Client: The target is the DUF5348 domain-containing protein from Nocardiopsis, and the binder is a nanobody.
Target sequence: MTGTLITKKSDIPASGRLGVWQGGEFSWYPHDAHEGYYYCQILGDGGDVVWRTTFDGRFLRELIMWKVERGLFRRRCEPLHTTQQVTRDR
Starting nanobody: QVQLVESGGGLVQPGGSLRLSCAASGFTFSNYPMNWYRQVPGQGLEWVTSIFSPDYTAYADSVKGRFTVSRDNPKSTVSLQMNSLKPEDTGVYYCMALDSETLLEEHWGQGTQVTVSS
The structures and binding effects discussed here all come from computational prediction; none has been measured. The first mutant is Y56L, in CDR2, counting residues straight along each chain. What does Y56 touch, and how does leucine do?

Consultant: The starting nanobody has no dependable modelled pose, so Y56 has no contacts that can be trusted. Y56L underperforms it in silico, and the start remains the working design. L56 has no reliable placement either. Leucine loses tyrosine's ring and hydroxyl, which may matter, but no contacts are available to confirm it.

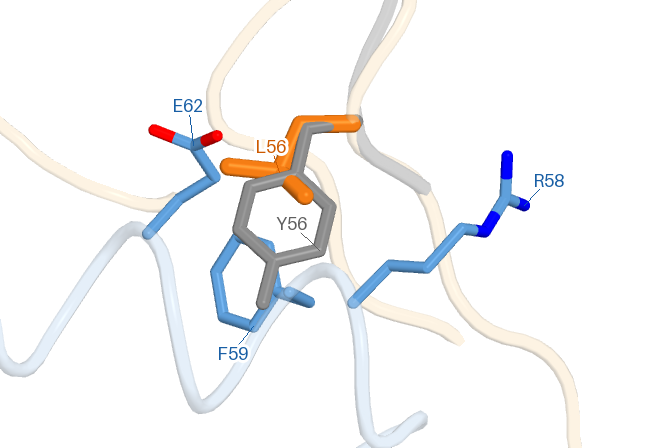
Y56L with the old binder laid onto the new pose: old side chain gray, new one orange, and target residues R58, F59 and E62 blue. Throughout, dashed lines are the polar contacts of just the one model drawn; the text goes by what most predictions agree on, which may be fewer bonds.

Client: Next come two CDR3 replacements together, L98Y/L104Y. Both leucines are still without a trustworthy position. Do tyrosines help?

Consultant: Predicted affinity is lower for this mutant, so neither change is kept. The tyrosines bring bulk and polarity, but the pose stays unresolved. The contacts can't explain the drop or divide it between the two positions.

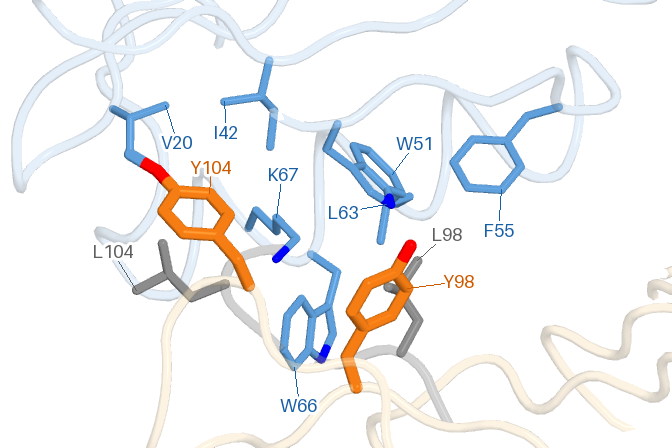
L98Y/L104Y, with the old binder laid onto the new pose, near target residues I42, W51, F55, L63 and W66.

Client: Staying in CDR3, what about S100K? It swaps a small polar side chain for a long, positively charged one, again with no settled contacts beforehand.

Consultant: S100K is predicted to diminish binding, and the working design is still the start. K100 gains no dependable contact, so the cause remains open.

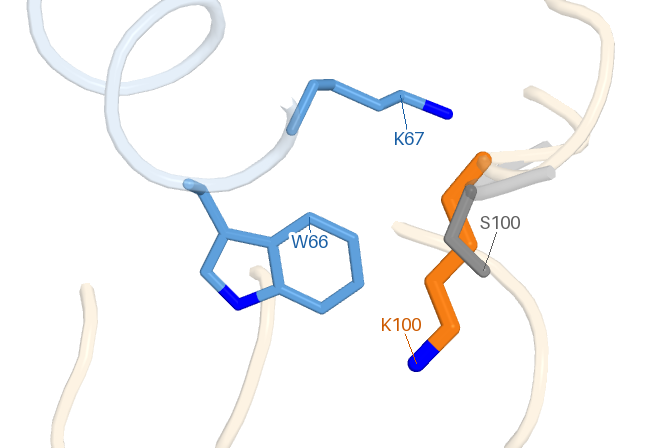
S100K, drawn with target residues W66 and K67.

Client: In CDR1, P33I replaces a rigid proline with a branched hydrophobic residue. P33 has no reliable contacts to lose. What happens?

Consultant: This mutant outperforms the start in silico by a large margin, and I33 joins the working design. A confident pose now appears, with I33 lying lightly against the target's F59 and L63. Isoleucine's greasy side chain probably suits that hydrophobic pair, though such light contact hardly accounts for the whole gain.

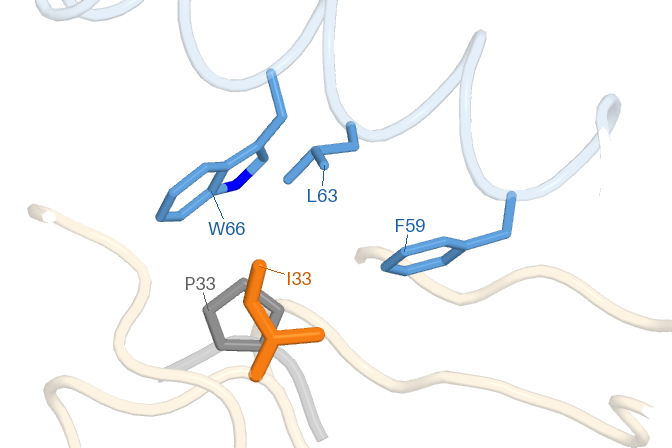
P33I beside target residues F59, L63 and W66.

Client: With a pose to read, consider A58Y/L103T. A58, in CDR2, packs against the target's E62; L103, in CDR3, packs against L63 and K67. One side chain grows while the other becomes smaller and more polar.

Consultant: Predicted affinity is far lower, and both original residues stay. Y58 does hydrogen-bond to E62 and pack against it, but Y56 loses its own hydrogen bond and packing there. T103 makes only slight contact with I42 and W51, while L98 gains packing on L63. Threonine's weaker hydrophobic contact may contribute, but the pair leaves each replacement's share unknown.

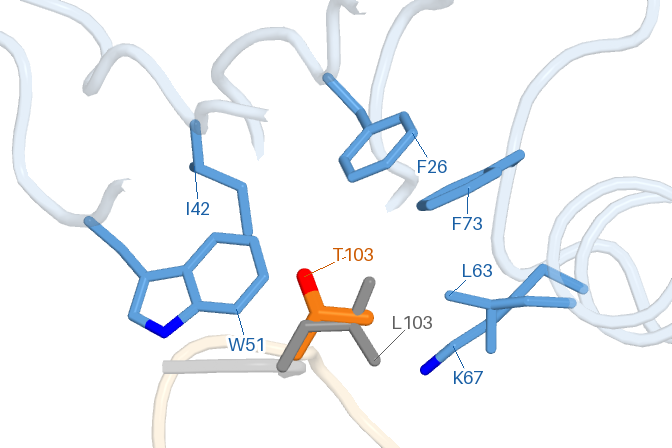
The L103T part of the A58Y/L103T mutant, near target residues I42, W51, L63 and K67.

Client: Y56 comes up again, this time as Y56F. In the working design it hydrogen-bonds to the target's E62 and packs against E62 and W66. Phenylalanine keeps the ring but drops the hydroxyl.

Consultant: Y56F underperforms by a wide margin in silico, so tyrosine stays. The confident pose disappears, leaving no reliable contacts for F56. Losing the hydroxyl that can hydrogen-bond to E62 is a likely reason, and leucine lacks that group too.

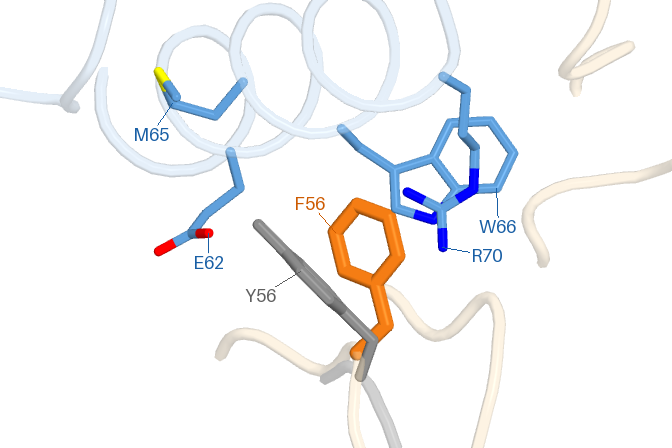
Y56F laid onto the earlier design's pose, with target residues E62, M65, W66 and R70.

Client: A58G removes just a methyl group from CDR2. A58 packs against E62. Is so small a trim tolerated?

Consultant: It is predicted to diminish binding severely, and A58 is retained. The mutant has no confident pose. Glycine gives up the small contact surface and makes the backbone more flexible, either of which could hurt, but the lost contact alone doesn't explain so large a fall.

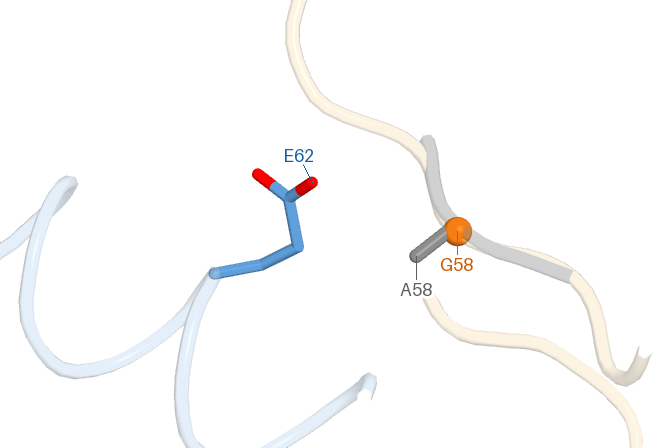
A58G laid onto the earlier design's pose, beside target residue E62.

Client: F52, also in CDR2, packs across F59, E62, L63 and W66 of the target. F52Q puts a polar amide there instead.

Consultant: Predicted affinity drops sharply, and the working design keeps F52. No dependable pose remains for Q52. A polar side chain is probably a poor substitute for an aromatic one against such a largely hydrophobic surface.

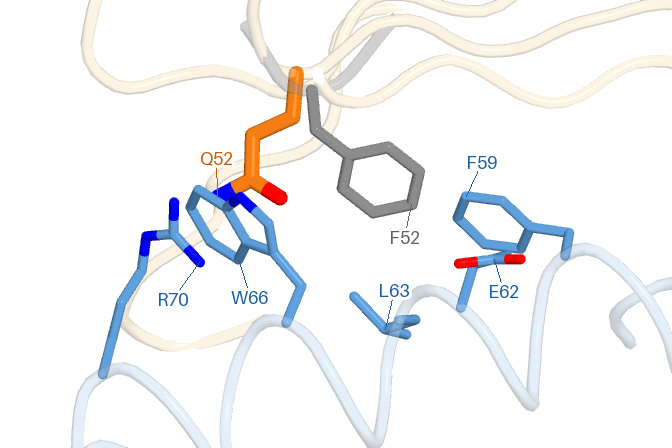
F52Q laid onto the earlier design's pose, among target residues F59, E62, L63 and W66.

Client: The next mutant joins N35I in CDR1 to S100K in CDR3. N35 only grazes F59, while S100 makes a hydrogen bond to K67 through its backbone.

Consultant: The pair underperforms the working design in silico, so neither replacement is adopted. Yet I35 now packs against F59, K100 packs against W66, and the backbone hydrogen bond to K67 survives. These contacts don't explain the loss. A second positive charge near K67 may be unwelcome, but the effects of the two changes aren't separated.

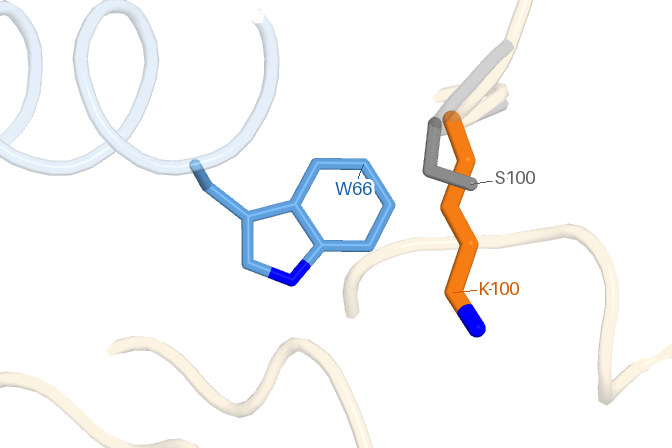
The S100K part of the N35I/S100K mutant, facing target residue W66.

Client: L98 in CDR3 packs against the target's F55 and F59. Would the much larger aromatic ring in L98W serve there?

Consultant: Binding is predicted to weaken greatly, and L98 stays. W98 has no confident placement. Tryptophan may simply be too bulky for the space leucine fills.

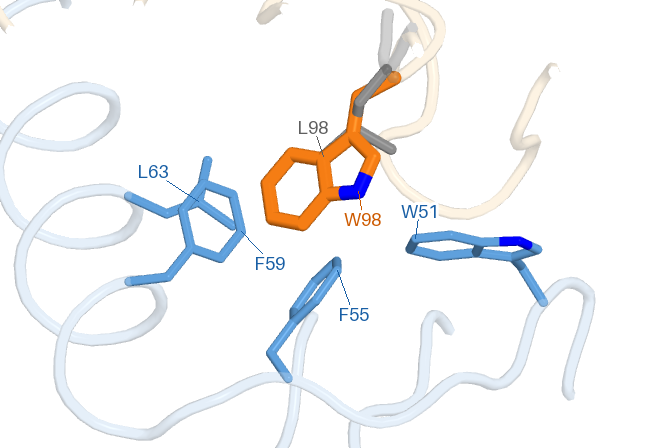
L98W laid onto the earlier design's pose, with target residues W51, F55, F59 and L63.

Client: I33V trims the CDR1 isoleucine slightly while keeping it branched and hydrophobic. I33 touches F59 and L63 lightly.

Consultant: That mutant's predicted affinity is much lower, so I33 remains. V33 still brushes F59 but no longer reaches L63, and Y56 loses its packing on E62. Valine's shorter side chain plausibly costs the L63 contact, though the size of the fall exceeds what that small change would suggest.

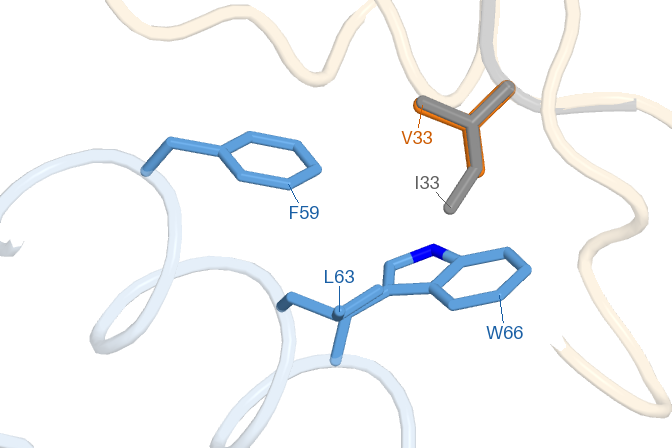
I33V beside target residues F59, L63 and W66.

Client: P54 in CDR2 makes no steady contact with the target. P54D gives that position a negative charge. Does it find a partner?

Consultant: P54D is predicted to boost binding clearly, and D54 enters the working design. It hydrogen-bonds to W66, packs against it and forms a salt bridge with R70. Pairing opposite charges is a likely source of the gain. Elsewhere, the backbones of L45 and L103 gain hydrogen bonds to the target's Y37 and W51, respectively.

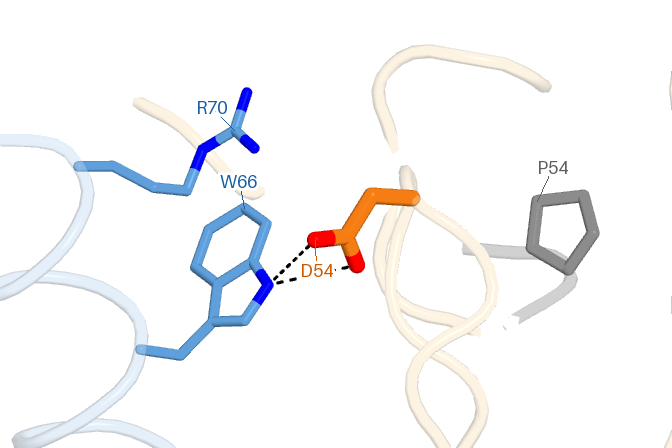
P54D with the old binder laid onto the new pose, beside target residues W66 and R70.

Client: Two CDR3 replacements follow, L104G/E106Q. L104 packs against I42 and W51; E106 packs against W51 and hydrogen-bonds to T53. One loses its side chain, the other its charge.

Consultant: Together they outperform the working design in silico by a clear margin, and both carry forward. G104 makes a backbone hydrogen bond to W51. Q106 keeps the bond to T53, adds one to T54's backbone and packs against F55. The neutral amide may suit this polar stretch better than a charged acid, but the two contributions can't be separated. Around them, I33 packs more firmly on F59 and the binder's Y37 engages D56, while W47 loses D56 and L103 loses K67 and its backbone bond to W51.

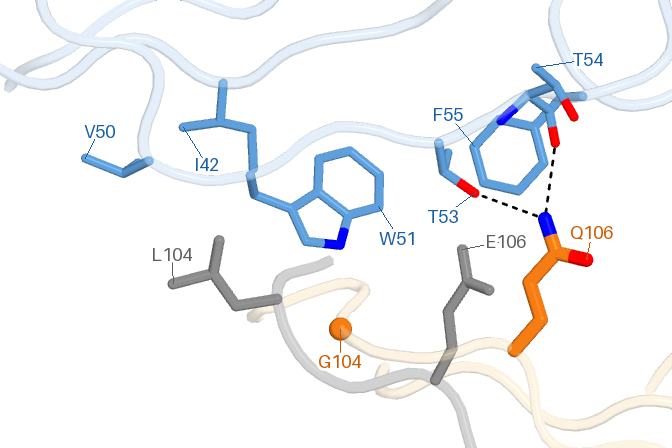
L104G/E106Q near target residues I42, W51, T53, T54 and F55.

Client: Back to F52, which now packs against E62, L63 and W66. F52I stays hydrophobic but gives up the aromatic ring.

Consultant: F52I underperforms by a large margin in silico, and phenylalanine stays. The confident pose is lost again. Since glutamine also fails at this position in the predictions, the ring's broad hydrophobic surface seems important, not merely the absence of polarity.

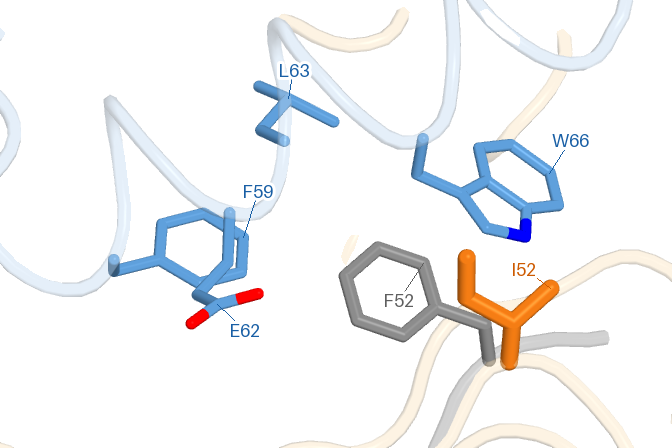
F52I laid onto the earlier design's pose, with target residues F59, E62, L63 and W66.

Client: G104M/Q106E restores a large hydrophobic side chain at one CDR3 position and a negative charge at the other. G104 has its backbone bond to W51; Q106 contacts T53, T54 and F55.

Consultant: Predicted affinity is lower, so G104 and Q106 remain. M104 packs against I42, V50 and W51, but E106 keeps only the bond to T53. W47 and L103 regain D56 and K67, respectively, while the binder's Y37 loses D56 and W47 loses E62. The missing T54 and F55 contacts may outweigh methionine's packing, although the paired changes leave that uncertain.

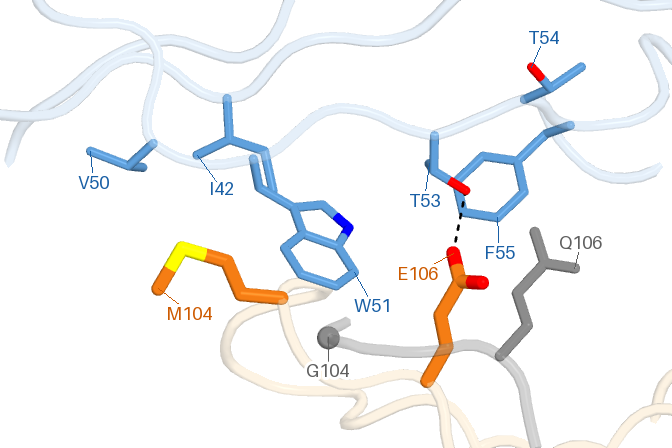
G104M/Q106E near target residues I42, V50, W51, T53, T54 and F55.

Client: What about I33V/F52T? I33 packs against F59, and F52 against E62, L63 and W66. Both side chains shrink, and threonine is polar.

Consultant: The mutant is predicted to bind far more weakly, and the working design is unchanged. Neither new residue has a dependable pose. Reduced hydrophobic surface at both positions is a reasonable explanation, but their shares can't be told apart here.

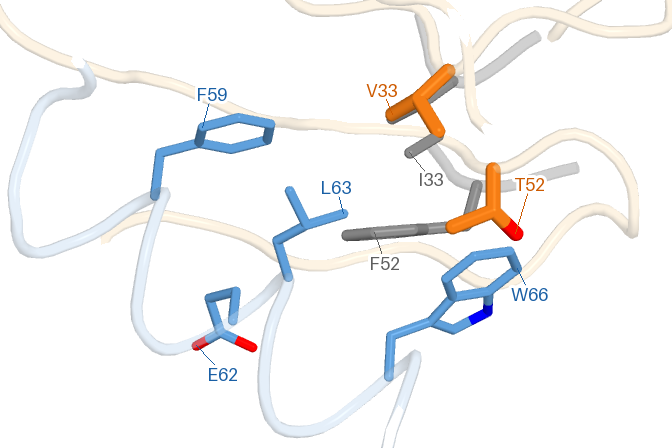
I33V/F52T near target residues F59, E62, L63 and W66.

Client: N35D introduces a negative charge in CDR1, where N35 barely meets F59. Does the charge matter?

Consultant: Predicted affinity is essentially unchanged, so N35 is kept. D35 packs against F59, W47 gains D56, L103 gains K67 and E105 gains W51. Against that, the binder's Y37 loses its contacts with D56, and L103 loses W51. These gains and losses may roughly cancel.

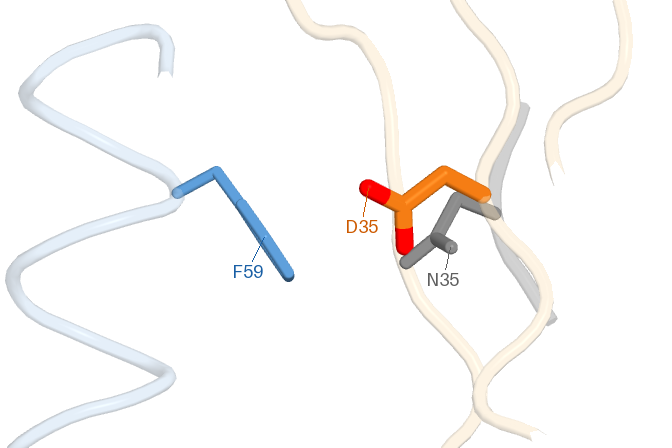
N35D beside target residue F59.

Client: Which design stands as the overall best?

Consultant: It is the one carrying P33I, P54D, L104G and E106Q, with a predicted affinity far above the start's and a confident modelled interface.
Best design: QVQLVESGGGLVQPGGSLRLSCAASGFTFSNYIMNWYRQVPGQGLEWVTSIFSDDYTAYADSVKGRFTVSRDNPKSTVSLQMNSLKPEDTGVYYCMALDSETLGEQHWGQGTQVTVSS

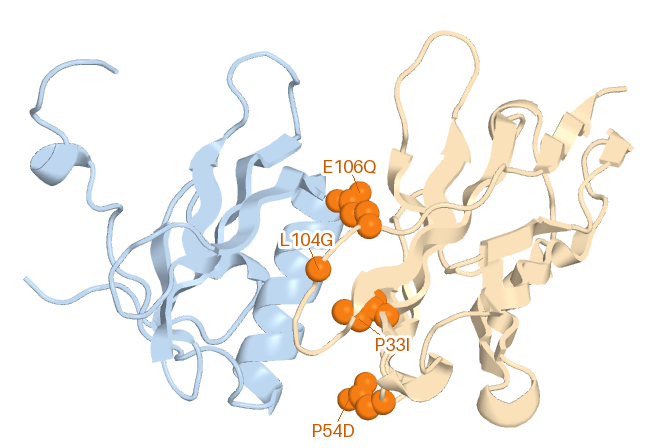
The whole final complex, with the target pale blue, the binder pale orange, and side chains that differ from the start shown as orange spheres.

Client: What, then, does this target want from a binder?

Consultant: The predictions favor a hydrophobic core in the binder, set against the target's F59, L63 and W66 and bordered by polar contacts. At 33, isoleucine is favored over both proline and the shorter valine. At 52, phenylalanine is the choice; glutamine and isoleucine both fare far worse, as does threonine when paired with I33V. L98 packs against F55 and F59, and tryptophan there is strongly disfavored.

Around that core, an acid at 54 suits W66 and R70. Tyrosine is favored at 56, where leucine and phenylalanine both lose ground, although the final model shows Y56 packing on W66 without its earlier hydrogen bond to E62. Alanine is favored at 58: glycine is much worse, while the tyrosine result is clouded by L103T. That same pairing gives only tentative support for keeping leucine at 103.

Along the strand from W51 to F55, glycine at 104 with glutamine at 106 is favored as a pair over the leucine–glutamate and methionine–glutamate combinations. Which position matters more is unresolved. Lysine at 100 is best avoided, with the reason uncertain, whereas 35 appears to tolerate either asparagine or aspartate.